The target is a serine hydrolase domain-containing protein from Delphacidae, a planthopper family, and the sequence shown may be just one domain. Its site is a patch of helices and loops where hydrophobic side chains lie among charged ones.

Target sequence: MADNKLRVLCIHGYRQNKTVFREKLGQFRKNLKNKAEFHFIDAPHEVKSVTDENQSSSERSWWFTSEDNTYQSKIKTDFCIGIEESIALVQETVANEGPFDGILGFSQGAAFTAIICALLTKKALNFELKFVIIVAGFKSLYDDHAELYHQKINIPSLHVIGESDEVISQERSRELIPIFTDAKILLHSGGHYVPANNVIKKDYIEFLETFNS

The starting design is a 75-residue minibinder: GAVARAEAFFRASTRFEKKVLLVLAIRDPGLSPDLAELFNRLWDEDEEAERRRGGTRFTERRRPNAERARRERAQ

Structure prediction before any mutation:
Amino acid sequence: MADNKLRVLCIHGYRQNKTVFREKLGQFRKNLKNKAEFHFIDAPHEVKSVTDENQSSSERSWWFTSEDNTYQSKIKTDFCIGIEESIALVQETVANEGPFDGILGFSQGAAFTAIICALLTKKALNFELKFVIIVAGFKSLYDDHAELYHQKINIPSLHVIGESDEVISQERSRELIPIFTDAKILLHSGGHYVPANNVIKKDYIEFLETFNS
Amino acid sequence: GAVARAEAFFRASTRFEKKVLLVLAIRDPGLSPDLAELFNRLWDEDEEAERRRGGTRFTERRRPNAERARRERAQ
């Protein structure tokens, strides 16, 4: 009989890549193996390695906030370099490997996922999603992204927030939530990662089961 | 008809959304070759109109990098 697992596209954080993110989500994927399949892609833009200039770091970014191809999430900026190519990559991935029922984004990937949701709502991007999981999300501080957050987003969302997160504060993640009309919040005591403990496992399953059909 | 609707949609879009629309049209060759030409022309018209209004803001605007998008897709 056909297996009706949800298909989830996973969007890694700044300086990660698909291989690293898949590994970091090892326990998360194991916990949810009966509910979902997880697909991983690399952001298209390389971040220069600081540890070994002779080896490809394979560290990737969805966009940069400065002309020198660096990224800072906390500083208002007039620069947004590379995000349109990243958006196009997601649409191409959906076309070639989809459909996907959901997107999971982490950190920069979570902010990117929220931008995707806004573009879908505004019809500048066209594919279907049943849900998003936004882990350590935040609003982009690029000036031209501000208009994206003025329109409510009806795509169901799970916002996963770490109380001890010193990279993306709880306050920043909570700023994103009111934009989503059907938002659920999953708060955990940990820091900057995708939580996968047994308590959290139940919350993920409960969320995902609302989209099985 | 369809061209008029696409033009109206593009003109009503924000600057960021216009960049997205243009890059998507360029990178999807089976769906949108006429849209890429339309959106590129409309983008050029927006930039010319900003220059004619005498705004120093024109020098801060950046045309979407269609060539980079094509190179990244080809890799």
């Amino acid at each position: 009989m056909a297996d009706n697992k949800l298909r989830v596209l996973c969007i890694h954080g700044y300086r990660q890549n698909k291989t690293v993110f898949r590994e970091k989500l090892g326990q998360f994927r194991k916990n949810l193996k009966n509910k979902a399949e997880f697909h991983f892609i690399d952001a298209p833009h390389e971040v220069k390695s600081v540890t070994d200039e002779n080896q490809s770091s394979s560290e990737r970014s969805w966009w940069f906030t400065s002309e020198d191809n660096t990224y800072q999430s906390k500083i208002k900026t007039d620069f947004c370099i590379g995000i349109e190519e990243s958006i196009a990559l997601v649409q191409e991935t959906v076309a070639n490997e989809g459909p996907f029922d959901g997107i999971l984004g982490f950190s920069q990937g979570a902010a990117f996922t929220a931008i995707i949701c806004a573009l879908l709502t505004k019809k500048a991007l066209n594919f279907e999603l049943k849900f998003v999981i936004i882990v350590a999300g935040f609003k982009s501080l690029y000036d031209d992204h501000a208009e994206l957050y003025h329109q409510k987003i009806n795509i169901p969302s799970l916002h996963v927030i770490g109380e001890s997160d010193e990279v993306i504060s709880q306050e920043r993640s909570r700023e994103l939530i009111p934009i989503f009309t059907d938002a659920k919040i999953l708060l955990h005591s940990g820091g900057h990662y995708v939580p996968a403990n047994n308590v959290i496992k139940k919350d993920y399953i409960e969320f995902l089961e609302t989209f099985n059909s | 008809g369809a061209v008029a609707r696409a033009e109206a949609f593009f003109r009503a879009s924000t600057r960021f959304e216009k960049k997205v629309l243009l890059v998507l049209a360029i990178r999807d060759p089976g769906l949108s070759p006429d849209l890429a030409e339309l959106f590129n022309r409309l983008w050029d018209e927006d930039e010319e109109a900003e220059r004619r209004r005498g705004g120093t803001r024109f020098t801060e605007r950046r045309r979407p990098n269609a060539e980079r998008a094509r190179r990244e897709r080809a890799q």

All structures and binding changes described here are computational predictions, not measurements.

At the start, binder helix 2 makes most of the contact. Its Phe16 sits among the target's Ile83, Ile115, Leu119, His145 and Leu148, its Val20 meets target Ile87 and Leu119, and its Leu24 rests on target Ala88, Gln91 and Leu125. Binder Glu17 and Arg27 form salt bridges with target Lys122 and Glu92, respectively. Each trial mutates the current lead, the best design so far.

What happens with R15A + E17L, which removes two charges from helix 2? Predicted binding is essentially unchanged, and the start remains the current lead. Binder Arg15 only grazes target Asp144, and alanine makes no lasting contact. Leu17 still lies against target Lys122 but cannot form the salt bridge, and binder Phe16 and Val20 lose some packing. Neither charge appears essential here.

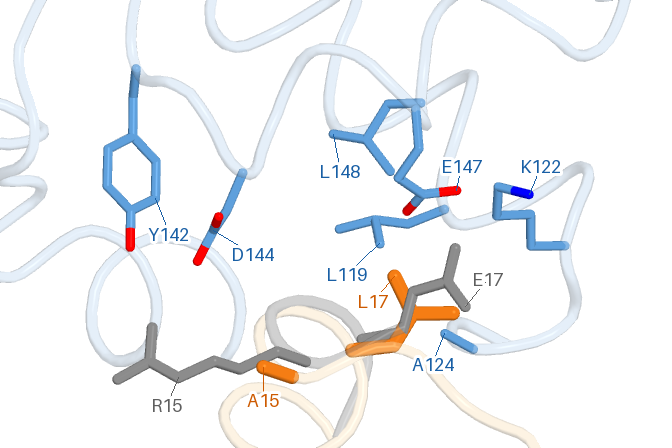
R15A + E17L, with old side chains in gray, new ones in orange and target residues, including Lys122 and Asp144, in blue. Here and below, any dashes link polar atoms that lie close in one sampled model; only those that persist from model to model count as bonds in the text.

How does the design respond to K19N + D46F, in helices 2 and 3? Predicted affinity is higher, and this variant becomes the current lead. Like the lysine before it, Asn19 rests on target Glu84, and its amide adds a hydrogen bond there. Position 46 has no steady target contact with either side chain. Asn19 is thus the likelier contributor, but the mutations are not tested separately.

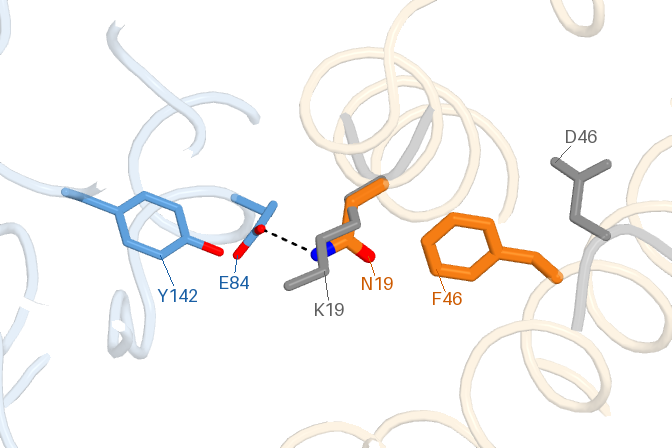
K19N + D46F, shown with target Glu84 and Tyr142.

What comes of F16W + R57I, in helices 2 and 4? Predicted binding is reduced, so neither is kept. Trp16 retains target Leu119, His145 and Leu148, reaches Tyr142 and Asp144, and hydrogen-bonds to the Asp144 backbone, but gives up Ile83 and Ile115. Binder Arg15 also loses the salt bridge to Asp144 that it has in the current lead. Position 57 merely trades faint contacts with target Glu67 and Phe79 for one with Tyr142. The larger ring may fit the hydrophobic pocket less well, though the pair shares the result.

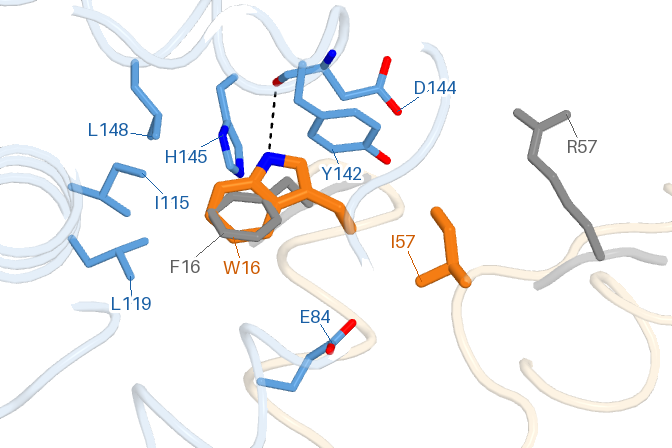
F16W + R57I, with target residues including Ile115, Leu119, Tyr142 and Asp144.

What if two arginines in helix 4 become glutamines, as in R61Q + R62Q? Predicted affinity stays about level, and the current lead stands. Binder position 61 loses a hydrogen bond to target Asn69, while position 62, previously without a steady partner, gains one to target Glu85. One polar contact may simply offset the other.

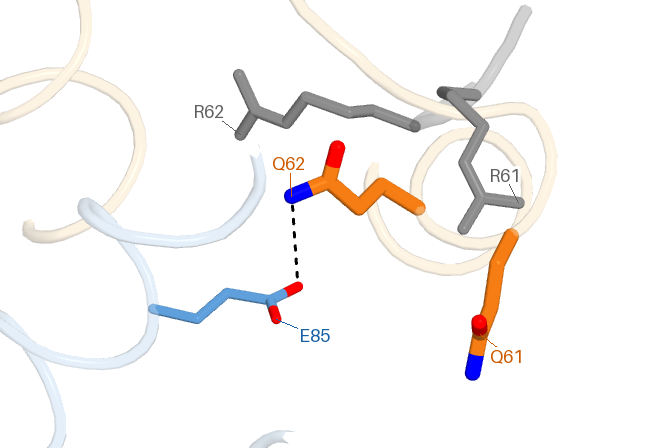
R61Q + R62Q beside target Glu85, with the old binder laid onto the new pose.

What is the effect of trimming side chains in helices 3 and 4 with E48A + R57A? Predicted binding hardly moves, and the pair is not carried forward. Binder position 48 has no stable target contact before or after. Arg57 only brushes target Glu67 and Phe79, so alanine probably removes little of value in this design.

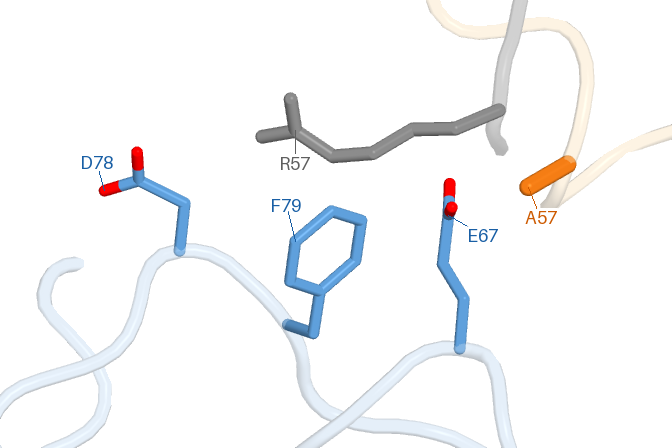
R57A, shown with target Glu67, Asp78 and Phe79.

How does L24H, a polar ring in helix 2, fare? Predicted affinity is much lower, and leucine stays. Where binder Leu24 touches target Ala88, Gln91 and Leu125, histidine keeps only Gln91. The binder shifts and its Phe9 leaves target Lys123. New contacts, including a salt bridge from binder Arg57 to target Asp78, do not compensate. A flat, polar ring seems a poor substitute for leucine's branched hydrocarbon.

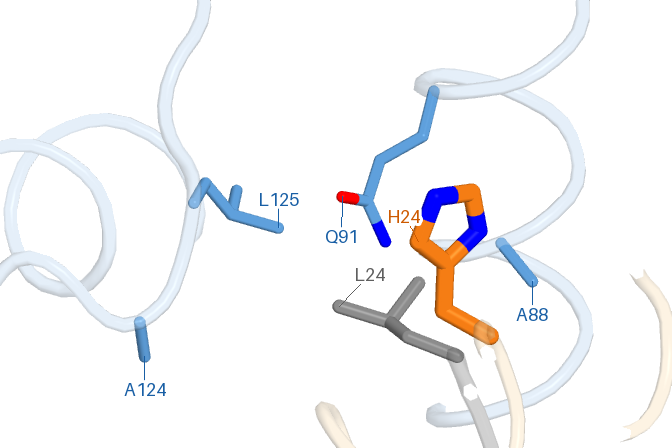
L24H among target Ala88, Gln91, Ala124 and Leu125.

What does reversing a charge in helix 4 with R57D do? It leaves predicted binding about the same, and the current lead is retained. Aspartate drops arginine's slight contacts with target Glu67 and Phe79. The hydrogen bond from binder Asn19 to target Glu84 also disappears, which cautions against crediting that bond alone for the earlier gain.

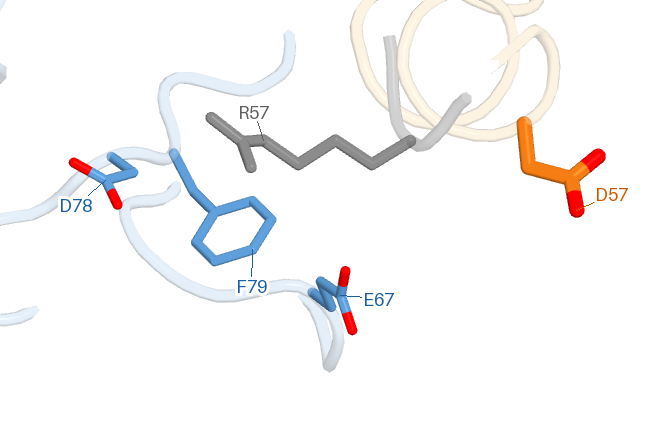
R57D, shown with target Glu67, Asp78 and Phe79.

And what of L24E, which puts an acid in helix 2? Predicted binding is sharply reduced, and the mutation is dropped. Glu24 touches target Ala88 but loses Gln91 and Leu125. The binder moves again, breaking its Phe9 contact with target Lys123 and its Glu17 salt bridge with target Lys122. A carboxylate is costly to withdraw from water, and this largely nonpolar spot probably offers little in return.

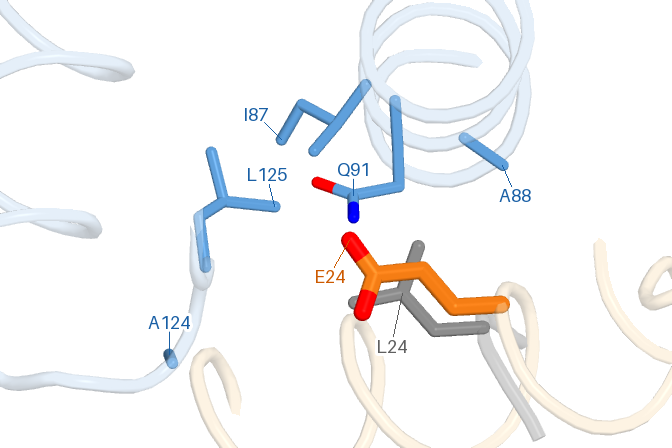
L24E, with target residues including Ala88, Gln91 and Leu125.

What follows when the same position shrinks, in L24S? Predicted affinity is again far lower than the current lead's. Ser24 hydrogen-bonds to target Gln91 but loses leucine's packing. As the pose changes, binder Phe9 parts from target Lys123, and binder Asn19 loses its hydrogen bond to target Glu84. The three replacements differ in size and charge but are all polar, which suggests that hydrophobic packing here holds the binder in place.

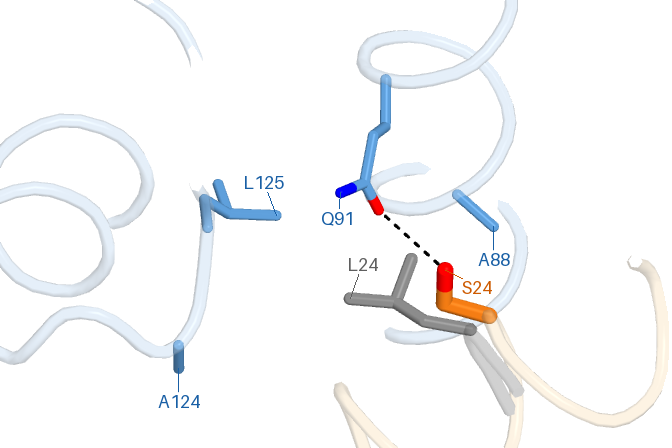
L24S among target Ala88, Gln91, Ala124 and Leu125.

Where does R62M, in helix 4, take the design? Predicted binding is improved, and the mutation joins K19N + D46F in the current lead. Arg62 has no steady partner, whereas methionine lies against target Glu85, plausibly along the carbon portion of that side chain. Its neighbors engage too: binder Arg57 meets target Ile81, Phe58 meets target Glu84, and Arg61 forms a salt bridge with target Glu85. A flexible, uncharged residue may let this arginine-rich helix settle against the target.

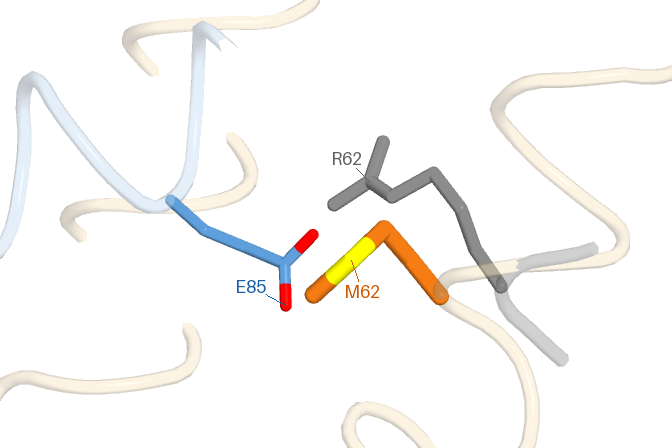
R62M beside target Glu85, with the old binder laid onto the new pose.

What does a long, positive side chain do in helix 2, with V23R? It greatly reduces predicted binding, so valine stays. Arg23 keeps valine's contact with target Glu84 and adds a salt bridge to target Glu85. However, binder Arg61 loses its own bridge to Glu85, and binder Arg57 and Phe58 lose their packing against target Ile81 and Glu84. The new arginine appears to compete with helix 4, gaining one interaction at the expense of others.

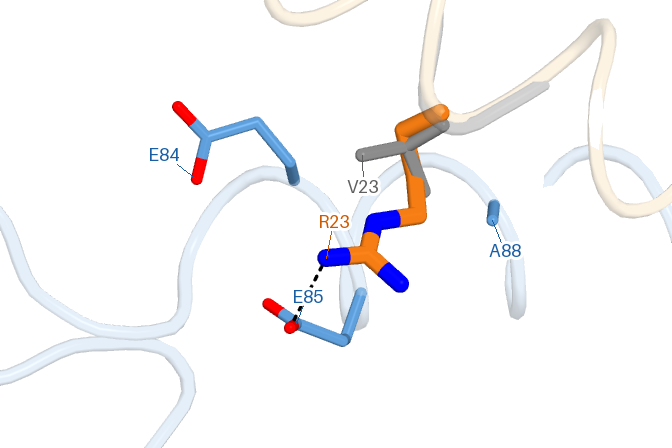
V23R, shown with target Glu84, Glu85 and Ala88.

Does exchanging one basic residue for another, R61K, matter in helix 4? Predicted affinity is practically unchanged, and the current lead keeps arginine. Lysine reproduces both the packing against target Ile81 and the salt bridge with target Glu85. A long carbon stem with a positive tip seems sufficient in either form.

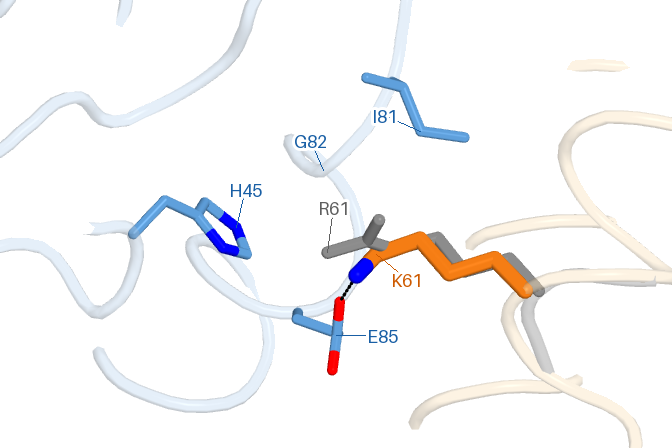
R61K, with target His45, Ile81, Gly82 and Glu85.

What happens when E17Q turns an acid in helix 2 into an amide? There is no clear change in predicted binding, and the mutation is not kept. Gln17 stays against target Lys122 without the salt bridge. This agrees with the earlier variant carrying Leu17, and suggests that the charge pair adds little, perhaps because water competes for both partners.

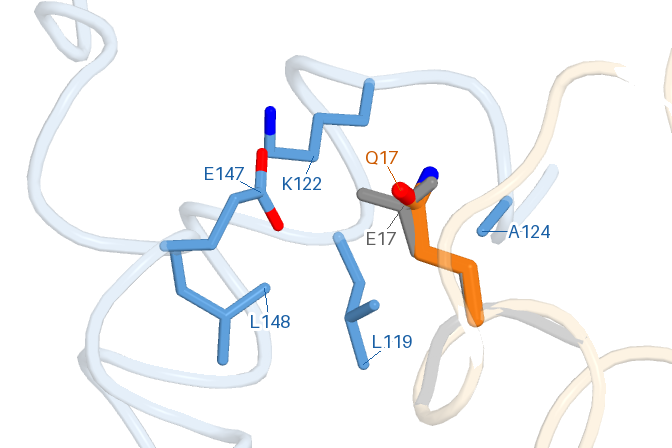
E17Q, with target residues including Leu119, Lys122 and Ala124.

How is the charge reversal R61E received in helix 4? Predicted affinity is lower, and arginine is retained. Glutamate cannot form the salt bridge with target Glu85 and only skims target Ile81. Repulsion between the two acids may contribute. Since lysine is tolerated, positive charge seems useful here in the current lead. The earlier tolerance of glutamine comes from a design without that bridge.

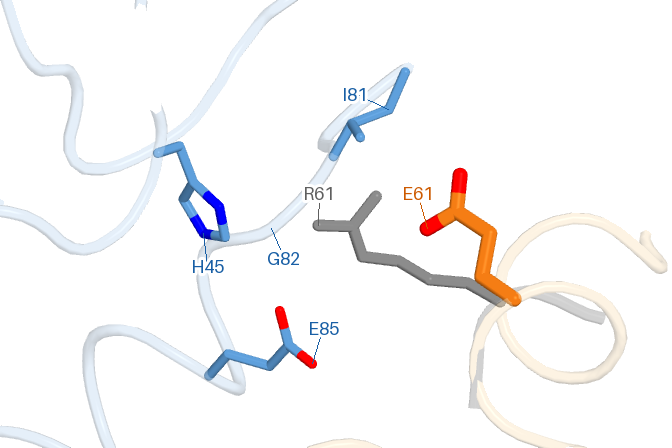
R61E, with target His45, Ile81, Gly82 and Glu85.

What about making two helix 4 positions hydrophobic with R57L + R61I? Predicted binding is strongly reduced, and both are discarded. In the current lead, Arg57 hydrogen-bonds to the backbone of target Asp78 and lies against Phe79 and Ile81. Leucine touches target Glu67 and Phe79 but loses that bond and Ile81. Ile61 keeps target Ile81 without the Glu85 bridge, and binder Phe16 and Phe58 lose contact with target Glu84. The missing polar interactions may explain the drop, though neither mutation is isolated.

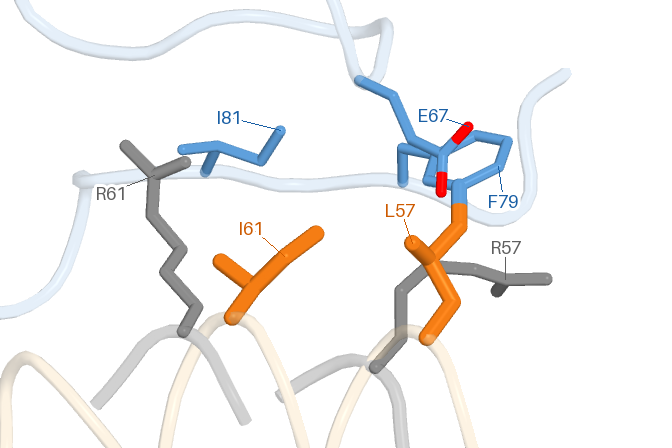
R57L + R61I near target Glu67, Phe79 and Ile81, with the old binder laid onto the new pose.

What does N65D, farther along helix 4, bring? Predicted affinity is about the same, so the current lead holds. Asn65 has no steady target contact, and aspartate places a negative charge near target Glu85. Any repulsion seems small, perhaps because this peripheral position has no interaction to lose.

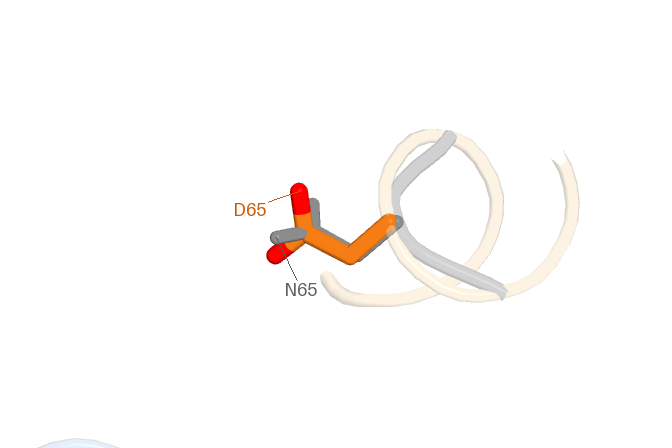
N65D, with no target residue close enough to be drawn.

The best design overall carries K19N + D46F + R62M, and its predicted affinity is much higher than the start's, with a confidently modelled interface.

Final sequence: GAVARAEAFFRASTRFEKNVLLVLAIRDPGLSPDLAELFNRLWDEFEEAERRRGGTRFTERMRPNAERARRERAQ

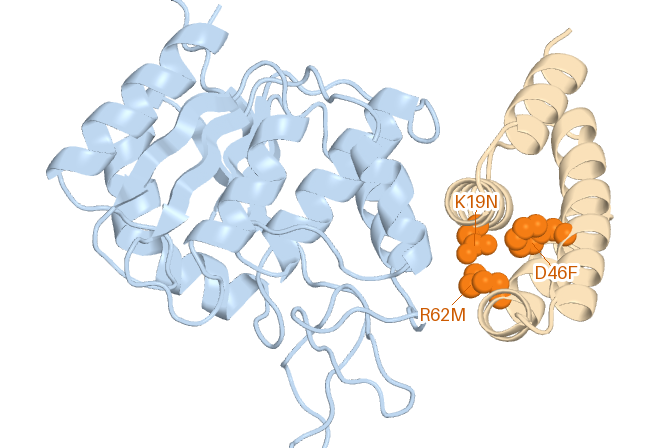
The final complex, with the target in pale blue, the binder in pale orange and the side chains changed by K19N + D46F + R62M as orange spheres.

The predictions favor a binder with a hydrophobic face on helix 2. Leu24, against target Ala88, Gln91 and Leu125, has the clearest support. Phe16 appears preferable to tryptophan, on the evidence of a paired mutation, and compact Val23 is preferred to arginine. Asn19 beside target Glu84 is favored together with Phe46, while the charge at binder position 17 seems dispensable. Binder Phe9, Val20, Leu21 and Arg27 also make contact but remain untested.

On helix 4, the predictions favor Met62 against target Glu85, with arginine or lysine at position 61 to pair with that acid. In this arrangement binder Phe58 reaches target Glu84, and Arg57, once easy to replace, engages the target loop from Asp78 to Ile81. The changes to avoid are polar residues at binder position 24, arginine at 23, an acid at 61, and hydrophobic replacement of Arg57 and Arg61 together. A new hydrogen bond or salt bridge is not expected to improve binding when it displaces the packing around it.